# Mutations in an antibody Fv designed against a Cyanobium RiPP precursor

The target was a Nif11-like leader peptide family RiPP precursor from Cyanobium.

Target sequence (residues cited without a prefix): MNLDKSWVRLPSSPSGNRPSEFFIAFIKLIEKDEELQSKIKVAEDHEQIIDIAESAGFTFSCLELRTYSSDLSAHYFPWATKGNEFRRNFFKRKE

Starting Fv (heavy chain H:, light chain L:, each numbered sequentially): VH: EVQLVESGGGLVQPGGSLRLSCAASGLTLSDYLARWVRQAPGKGLEWVSLITSRGYTYYADSVKGRFIISRHNSKNILYLQMNSLRAEDTAVYFCARGDSESGTEVWGQGTAVTVSA VL: DIQLTQSPSFLSASVGDRVTITCRASQGISYLLAWYQQKPGRAPKLLIYAASILASGVPSRFSGSGSGTVFTLTISSLQPEDFATYYCQQMRNYVWTFGQGTKLEIK

Here is the predicted structure of the unmutated complex.
């Protein structure tokens, strides 16, 4: 039995399989902002990514970040060169 | 239709205390970063405080040590406890938060605080 | 705290004019600047965030540019409904200070 909680889909109302406007804008901003890239690269879990985004004025859910994390392959994402176990732990809910 | 409604403003003497509330209604989404912004009569906007989705709090230097931001997640209410009030705290106080899906922000209409002897 | 200084503080212009407002930060803030419009008796409205991204529902005559310490808001063809006060706000490291504002009046 696979009990990896980081892969359980949380209740949401996604429509059209499209990321939110603030999520898209944040990803585009990181591409040109080296300070943000540095903060993202050393993040220890998804909550720290949410914190970094909020500190810059961007709000989006952890479900959204997890959902699109497999499409985020730039070198500054902590999971970009890691295996699935690392990604699961990075997105694991803390209790 | 998400709404933010501030309340708790009024007239208070210098050195007094007041607690503002910002009730969110019409939506049951997860808590996101929320903030207070004030505007003195005839003056510009001044950021006051914010609370992050994880509960970390930040304050403008002008209110640090006197104001306390907090929230009650299940009631969907943001608070601002204002202590040791001064005349320069006289303002309309707004609450606001981002709306990620739409790509804009939601603001309340404000509540007036007057600090006068 | 990072100080933002807007120029001009007051501007008078005619419908159809191109209007430019400048915001200068006391230290570098990368692209982390927003522009707000506020009409009398109303809450502020987000126009631009991340220096150049239009918020939802904002007319395309509004544009923003800049990075680092100098930023501009431009209205390409001023409309009667654009009479308002405009504020810049920096959003670096959770200390979200505003500029002093620019009041735009229609001639």
């Amino acid at each position: 039995m696979n009990l990896d909680k980081s892969w359980v889909r949380l209740p949401s109302s996604p429509s059209g399989n499209r990321p939110s406007e603030f999520f898209i804008a944040f990803i585009k901003l990181i591409e040109k902002d080296e300070e943000l890239q540095s903060k993202i690269k050393v993040a220890e879990d998804h909550e720290q990514i949410i914190d970094i985004a909020e500190s810059a004025g961007f709000t989006f859910s952890c479900l959204e970040l997890r959902t699109y994390s497999s499409d985020l392959s730039a070198h500054y994402f902590p999971w970009a060169t890691k295996g699935n176990e690392f990604r699961r732990n990075f997105f694991k809910r803390k209790e | 239709e998400v709404q933010l409604v501030e309340s708790g403003g009024g007239l208070v003497q210098p050195g007094g205390s007041l607690r503002l509330s910002c009730a969110a209604s019409g939506l049951t989404l997860s808590d996101y970063l929320a903030r207070w912004v004030r505007q003195a009569p005839g003056k510009g906007l001044e950021w006051v405080s914010l609370i992050t989705s994880r509960g970390y709090t930040y304050y403008a230097d002008s209110v640090k040590g006197r104001f306390i931001i907090s929230r009650h997640n299940s009631k969907n209410i943001l608070y601002l406890q204002m202590n040791s009030l001064r005349a320069e705290d006289t303002a309309v106080y707004f609450c606001a938060r981002g709306d990620s899906e739409s790509g804009t922000e939601v603001w309340g209409q404000g509540t007036a605080v007057t600090v006068s002897a | 705290d990072i100080q933002l200084t807007q120029s001009p503080s007051f501007l008078s212009a005619s419908v159809g004019d191109r209007v430019t407002i400048t915001c200068r930060a006391s230290q570098g803030i990368s692209y982390l600047l927003a522009w707000y419009q506020q009409k009398p008796g109303r809450a502020p409205k987000l126009l631009i965030y991340a220096a150049s991204i239009l918020a939802s529902g904002v007319p395309s005559r509004f544009s923003g540019s800049g990075s680092g310490t100098v930023f501009t808001l431009t209205i390409s063809s001023l409309q009667p409904e654009d009479f308002a006060t405009y504020y810049c706000q920096q959003m670096r490291n959770y200390v979200w200070t505003f500029g002093q504002g620019t009041k735009l009046e229609i001639k």

All structures and binding changes described here were predicted by computation, and none was observed experimentally.

(1) The first mutant combined H:Y32H and L:Y31V, and its predicted affinity fell below that of the starting design, the initial reference. In CDR-H1, H:Y32 had rested against target residues T59 and F60, whereas histidine only grazed E54. In CDR-L1, L:Y31 had covered L29 and K32, and valine scarcely reached L29. Both smaller side chains gave up packing, so either could have caused the decline.

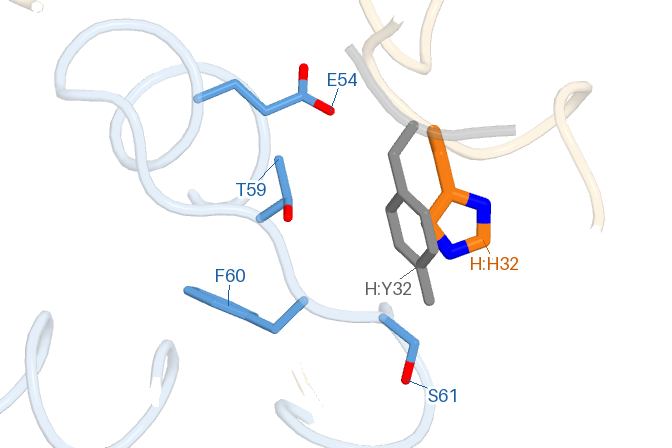
H:Y32H near E54, T59, F60 and S61, with the old side chain gray, the new one orange and target residues blue. These views use one predicted model apiece and draw its polar contacts as dashes; only those that persist from model to model count as bonds in the text.

(2) With H:L29I, H:T52S and H:T104G, predicted affinity rose, and this mutant became the reference. H:I29 had no stable target contact, while H:S52 and H:G104 stayed at the margins of E54 and F22, like their predecessors. Elsewhere, L:A50 met F58 and L:Y94 gained a backbone hydrogen bond with S55, but H:S100 lost its packing and backbone bond with F22. These contacts did not clearly explain the improvement.

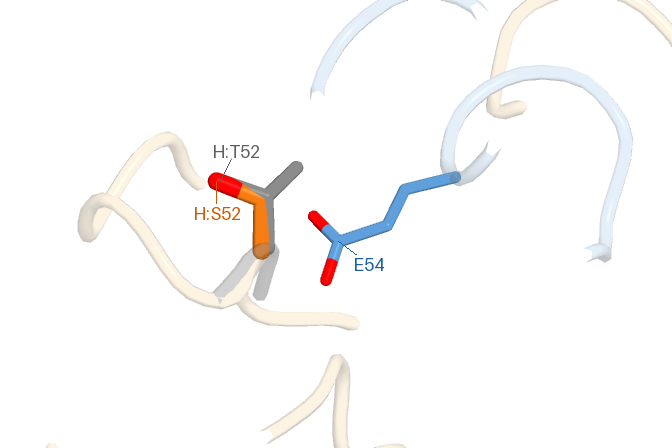
H:T52S beside target residue E54.

(3) H:S100G together with L:Y94H lowered predicted affinity sharply. The CDR-H3 serine had hydrogen-bonded to S20 and the T59 backbone, and glycine, lacking a hydroxyl, kept neither bond. In CDR-L3, histidine still lay against S55 but lost the tyrosine's contact with E54 and its bonds to the D51 and S55 backbones. Removing polar contacts from two loops at once probably contributed.

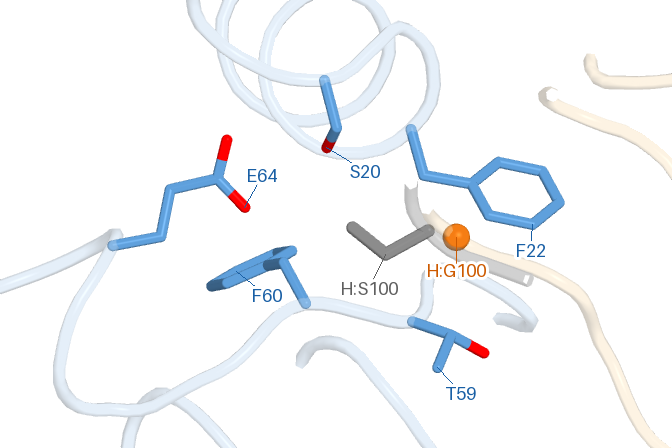
H:S100G with target residues S20, F22, T59, F60 and E64.

(4) Predicted affinity rose with L:Y49F and L:I53F, and both were carried forward. The framework residue L:F49 kept contact with F22 and A25 while exchanging F58 for E21. In CDR-L2, L:F53 retained A25 and extended to K28. Two nonpolar rings plausibly suited this helix face, where the small A25 leaves room and the neighbouring side chains offer hydrocarbon surface, although their separate contributions were unresolved.

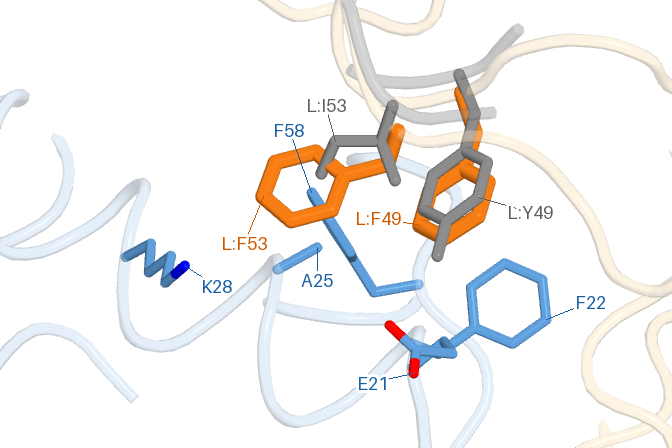
L:Y49F and L:I53F with target residues E21, F22, A25, K28 and F58.

(5) The combination of H:Y32H, H:S53R, L:A50M and L:Y94Q produced a large fall in predicted affinity. H:R53 traded the serine's hydrogen bonds to E54 for salt bridges with E47 and D51, while its neighbour H:R54 lost E47, suggesting competition between the arginines. H:H32 bonded to E54 but left F60 and S61, and L:Q94 merely brushed S55. L:M50 spread across A25, K28, L29 and F58, yet this wider contact did not rescue the mutant.

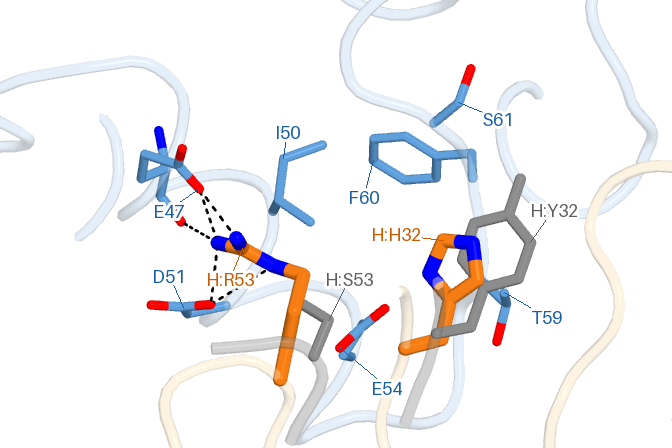
H:Y32H and H:S53R among target residues including E47, D51, E54, T59 and F60.

(6) Predicted affinity also dropped steeply for H:S52H, H:G98L and H:G103P. Each larger residue added packing: histidine against D51 and E54, leucine against G57 and T59, and proline against E21 and F22. However, H:Y32 lost F60 and L:N93 lost a backbone hydrogen bond with S55. The added bulk may have displaced existing contacts, or CDR-H3 may have needed the backbone freedom of its glycines.

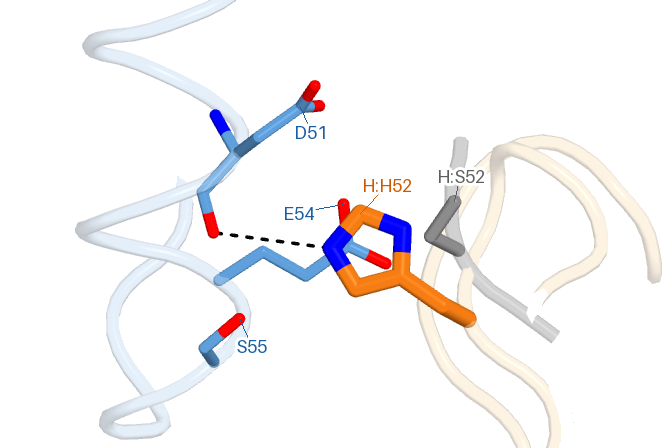
H:S52H beside target residues D51, E54 and S55.

(7) A mutant carrying H:G104T, L:M91F, L:Y94F and L:V95P showed a rise in predicted affinity and became the reference. L:F91 settled against A56 and G57, which methionine had only skimmed; an exposed glycine can let a flat ring approach the backbone closely. L:R92 also gained a salt bridge with D33. L:F94 gave up the tyrosine's hydrogen bonds, so these appeared dispensable in this setting. L:P95 made no lasting contact but may have shaped CDR-L3, and the restored H:T104 remained peripheral. No single mutation could be credited.

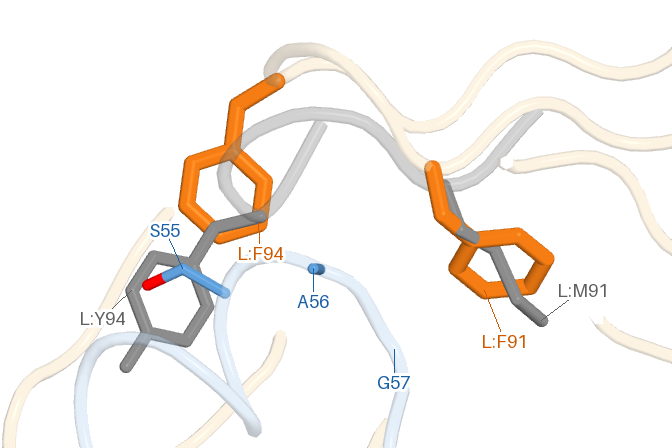
L:Y94F and L:M91F near S55, A56 and G57, with the old binder superimposed on the new pose.

(8) L:Y31I, L:F49Y, L:A50F and L:W96Y together caused predicted affinity to fall markedly. The mutant could not be placed reliably on the target, leaving its contacts unknown. In the reference, L:A50 already touched F58, so a phenylalanine there may have been too large. The mutations also replaced the tyrosine lying over L29 and K32 and the tryptophan lying over S55 and G57.

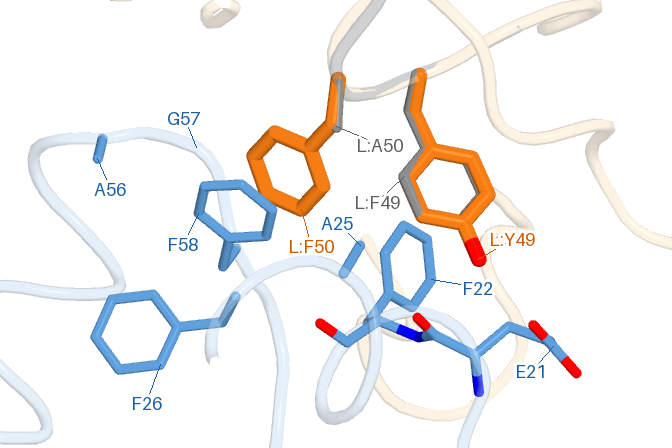
L:A50F and L:F49Y overlaid on the reference pose, near target residues including F22, A25, F26 and F58.

(9) The pair L:Y31K and L:F49Y left predicted affinity far below the reference. Lysine kept only a marginal contact with L29 and put a positive charge where tyrosine had lain against K32. L:Y49 preserved the packing with E21, F22 and A25 and added a hydrogen bond to the E21 backbone. The contacts therefore pointed toward L:Y31K, though a cost from the added hydroxyl could not be excluded.

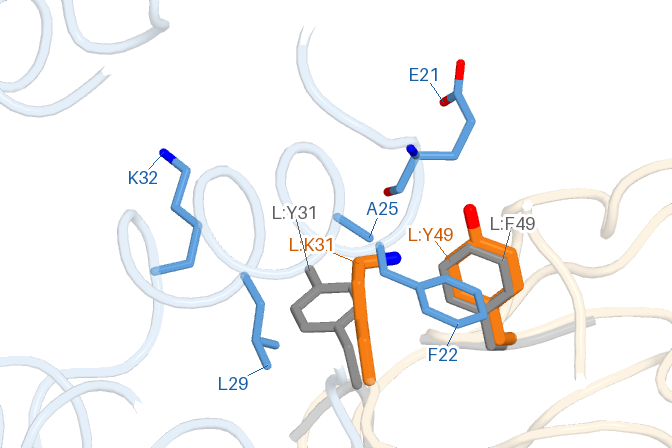
L:F49Y and L:Y31K with target residues E21, F22, A25, L29 and K32.

(10) A large drop in predicted affinity followed H:R54K, L:Y31H and L:A50S. No dependable bound structure emerged. H:R54 had bridged both E47 and D51, and lysine, despite its matching charge, lacks arginine's broad array of hydrogen-bond donors. The light-chain mutations also put more polar residues at positions that had faced the hydrophobic L29 and F58. Any of these changes might have mattered.

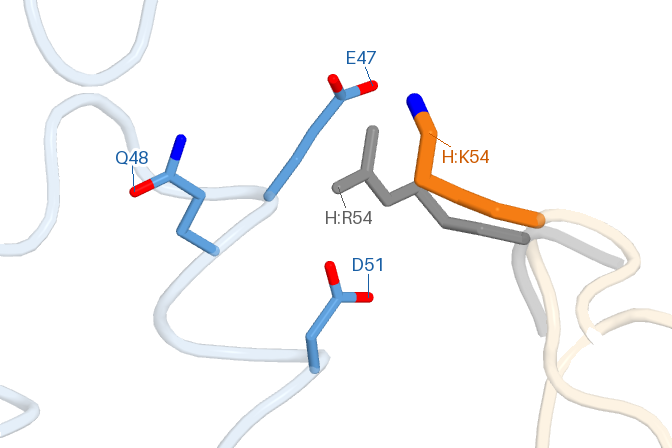
H:R54K overlaid on the reference pose, beside E47, Q48 and D51.

(11) When L:S30L was paired with L:W96L, predicted affinity fell greatly. The binding geometry was uncertain, so only the former contacts offered an explanation. A leucine side chain could not reproduce the hydrogen bond from L:S30 to D33, and would probably cover S55 and G57 less fully than the broad ring of L:W96.

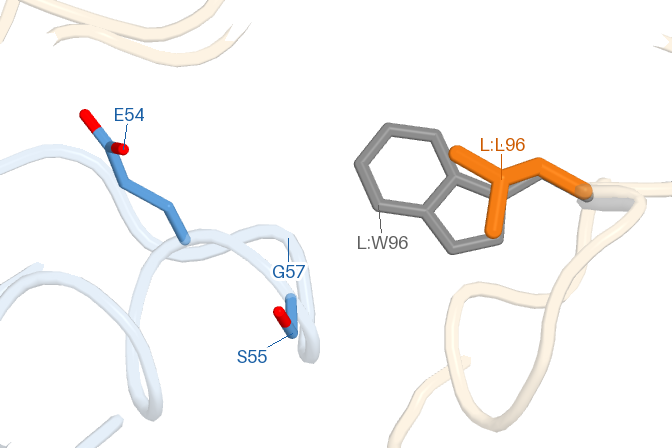
L:W96L overlaid on the reference pose, near E54, S55 and G57.

(12) H:Y56S, L:Y31K and L:F49Y gave a steep decline in predicted affinity. H:Y56 had been only at the edge of D51, and serine made no persistent contact. As in mutant 9, L:K31 lost the tyrosine's packing while L:Y49 kept its neighbours. Since that pair had already been costly without H:Y56S, the result said little about the heavy-chain position.

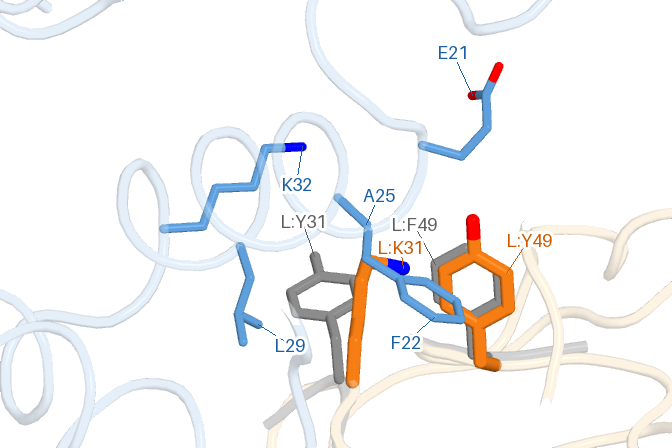
L:F49Y and L:Y31K facing target residues E21, F22, A25, L29 and K32.

(13) Predicted affinity fell a long way with H:S53N and H:S100D. The complex could not be modelled with confidence. H:S53 had held E54 through both backbone and side-chain hydrogen bonds, a geometry that the longer asparagine may have disturbed. H:S100 had sat against T59, where aspartate would add bulk and a negative charge in the vicinity of E64.

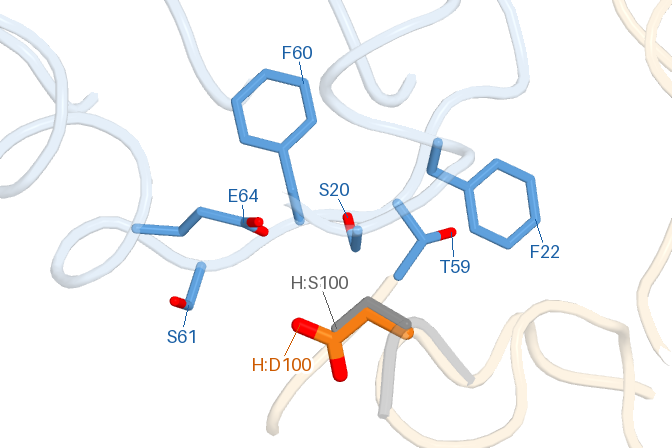
H:S100D with target residues S20, F22, T59, F60, S61 and E64.

(14) The mutant bearing H:S100A, L:F53V, L:F94Q and L:W96F suffered a large loss of predicted affinity. Its placement was too uncertain to assign contacts. The mutations removed a hydroxyl beside T59, shortened the side chain reaching A25 and K28, and reduced the aromatic surface near S55 and G57. A cumulative loss of fit was plausible, but the effects could not be separated.

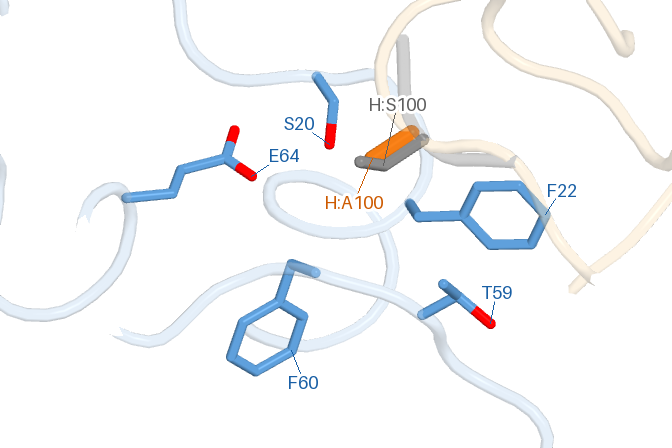
H:S100A near target residues S20, F22, T59, F60 and E64.

(15) Introducing H:G103S, L:S30T, L:F91T and L:W96D sent predicted affinity sharply down. H:S103 and L:T91 formed hydrogen bonds to the backbones of E21 and A56, respectively, and L:T30 maintained the bond to D33. In contrast, L:D96 lost stable contact with the target, and the H:L33 backbone no longer bonded to E54. Replacing a large ring with a carboxylate near E54 may have outweighed the new polar contacts.

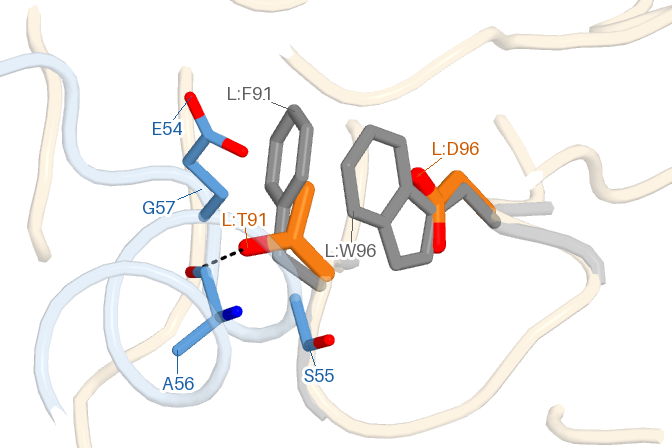
L:F91T and L:W96D with target residues E54, S55, A56 and G57.

(16) For H:S53R, L:S30T, L:Y31L and L:F53M, predicted affinity fell. H:R53 again paired with E47 and D51 while H:R54 lost its bridge to E47, although this time the backbone bond to E54 survived. L:T30 did not bond to D33. L:L31 and L:M53 retained L29 and A25, respectively, but no longer covered K32 and K28, suggesting that aliphatic side chains replaced only part of what the rings had supplied.

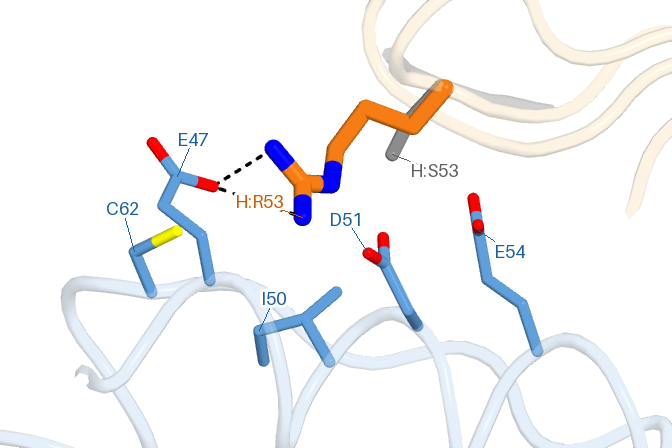
H:S53R among target residues E47, I50, D51, E54 and C62.

(17) H:T104F combined with L:R92Y brought a pronounced fall in predicted affinity. No trustworthy bound arrangement was obtained. L:R92 had formed salt bridges with D33 and E35, which neutral tyrosine could not replace. H:T104 had only brushed F22, but a bulky ring there might have altered CDR-H3, so either mutation could have been responsible.

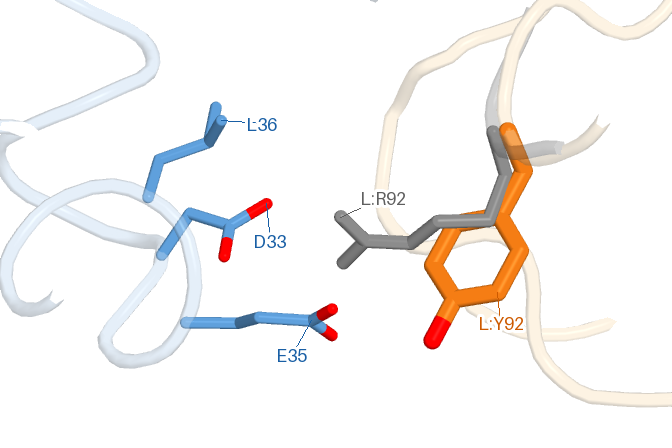
L:R92Y overlaid on the reference pose, beside D33, E35 and L36.

The best design overall was mutant 7, with a confidently modelled interface and a predicted affinity far above that of the starting Fv. It carried H:L29I, H:T52S, L:Y49F, L:I53F, L:M91F, L:Y94F and L:V95P, with H:T104 back to its original identity.

Final sequence: VH: EVQLVESGGGLVQPGGSLRLSCAASGLTISDYLARWVRQAPGKGLEWVSLISSRGYTYYADSVKGRFIISRHNSKNILYLQMNSLRAEDTAVYFCARGDSESGTEVWGQGTAVTVSA VL: DIQLTQSPSFLSASVGDRVTITCRASQGISYLLAWYQQKPGRAPKLLIFAASFLASGVPSRFSGSGSGTVFTLTISSLQPEDFATYYCQQFRNFPWTFGQGTKLEIK

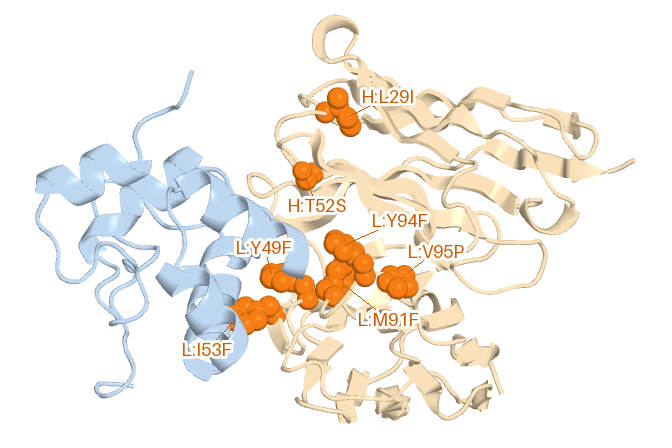
The final complex, with the target pale blue, the binder pale orange and side chains that differ from the start shown as orange spheres.

Taken together, the predictions favored aromatic packing on two parts of the target. L:F49, L:F53 and L:Y31 covered the helical surface from E21 to K32, while L:F91, L:W96 and H:Y32 covered the stretch from S55 to S61. The nonpolar L:L32 and small L:A50 added contact around F58. Acidic patches were best matched by arginines, with H:R54 at E47 and D51 and L:R92 at D33 and E35. Serines suited the close approaches: H:S53 bonded to E54 alongside the H:L33 backbone, L:S30 bonded to D33, and H:S100 rested against T59.

Every mutant that replaced L:Y31, L:W96, H:S53 or H:S100 lost predicted affinity, although each also carried other mutations. With the same caveat, the predictions disfavored lysine facing L29 and K32, a second arginine beside H:R54, and larger residues in place of the CDR-H3 glycines H:G98 and H:G103. They favored extending ring contacts near K28 and G57 while preserving the existing salt bridges and the hydrogen bonds to E54.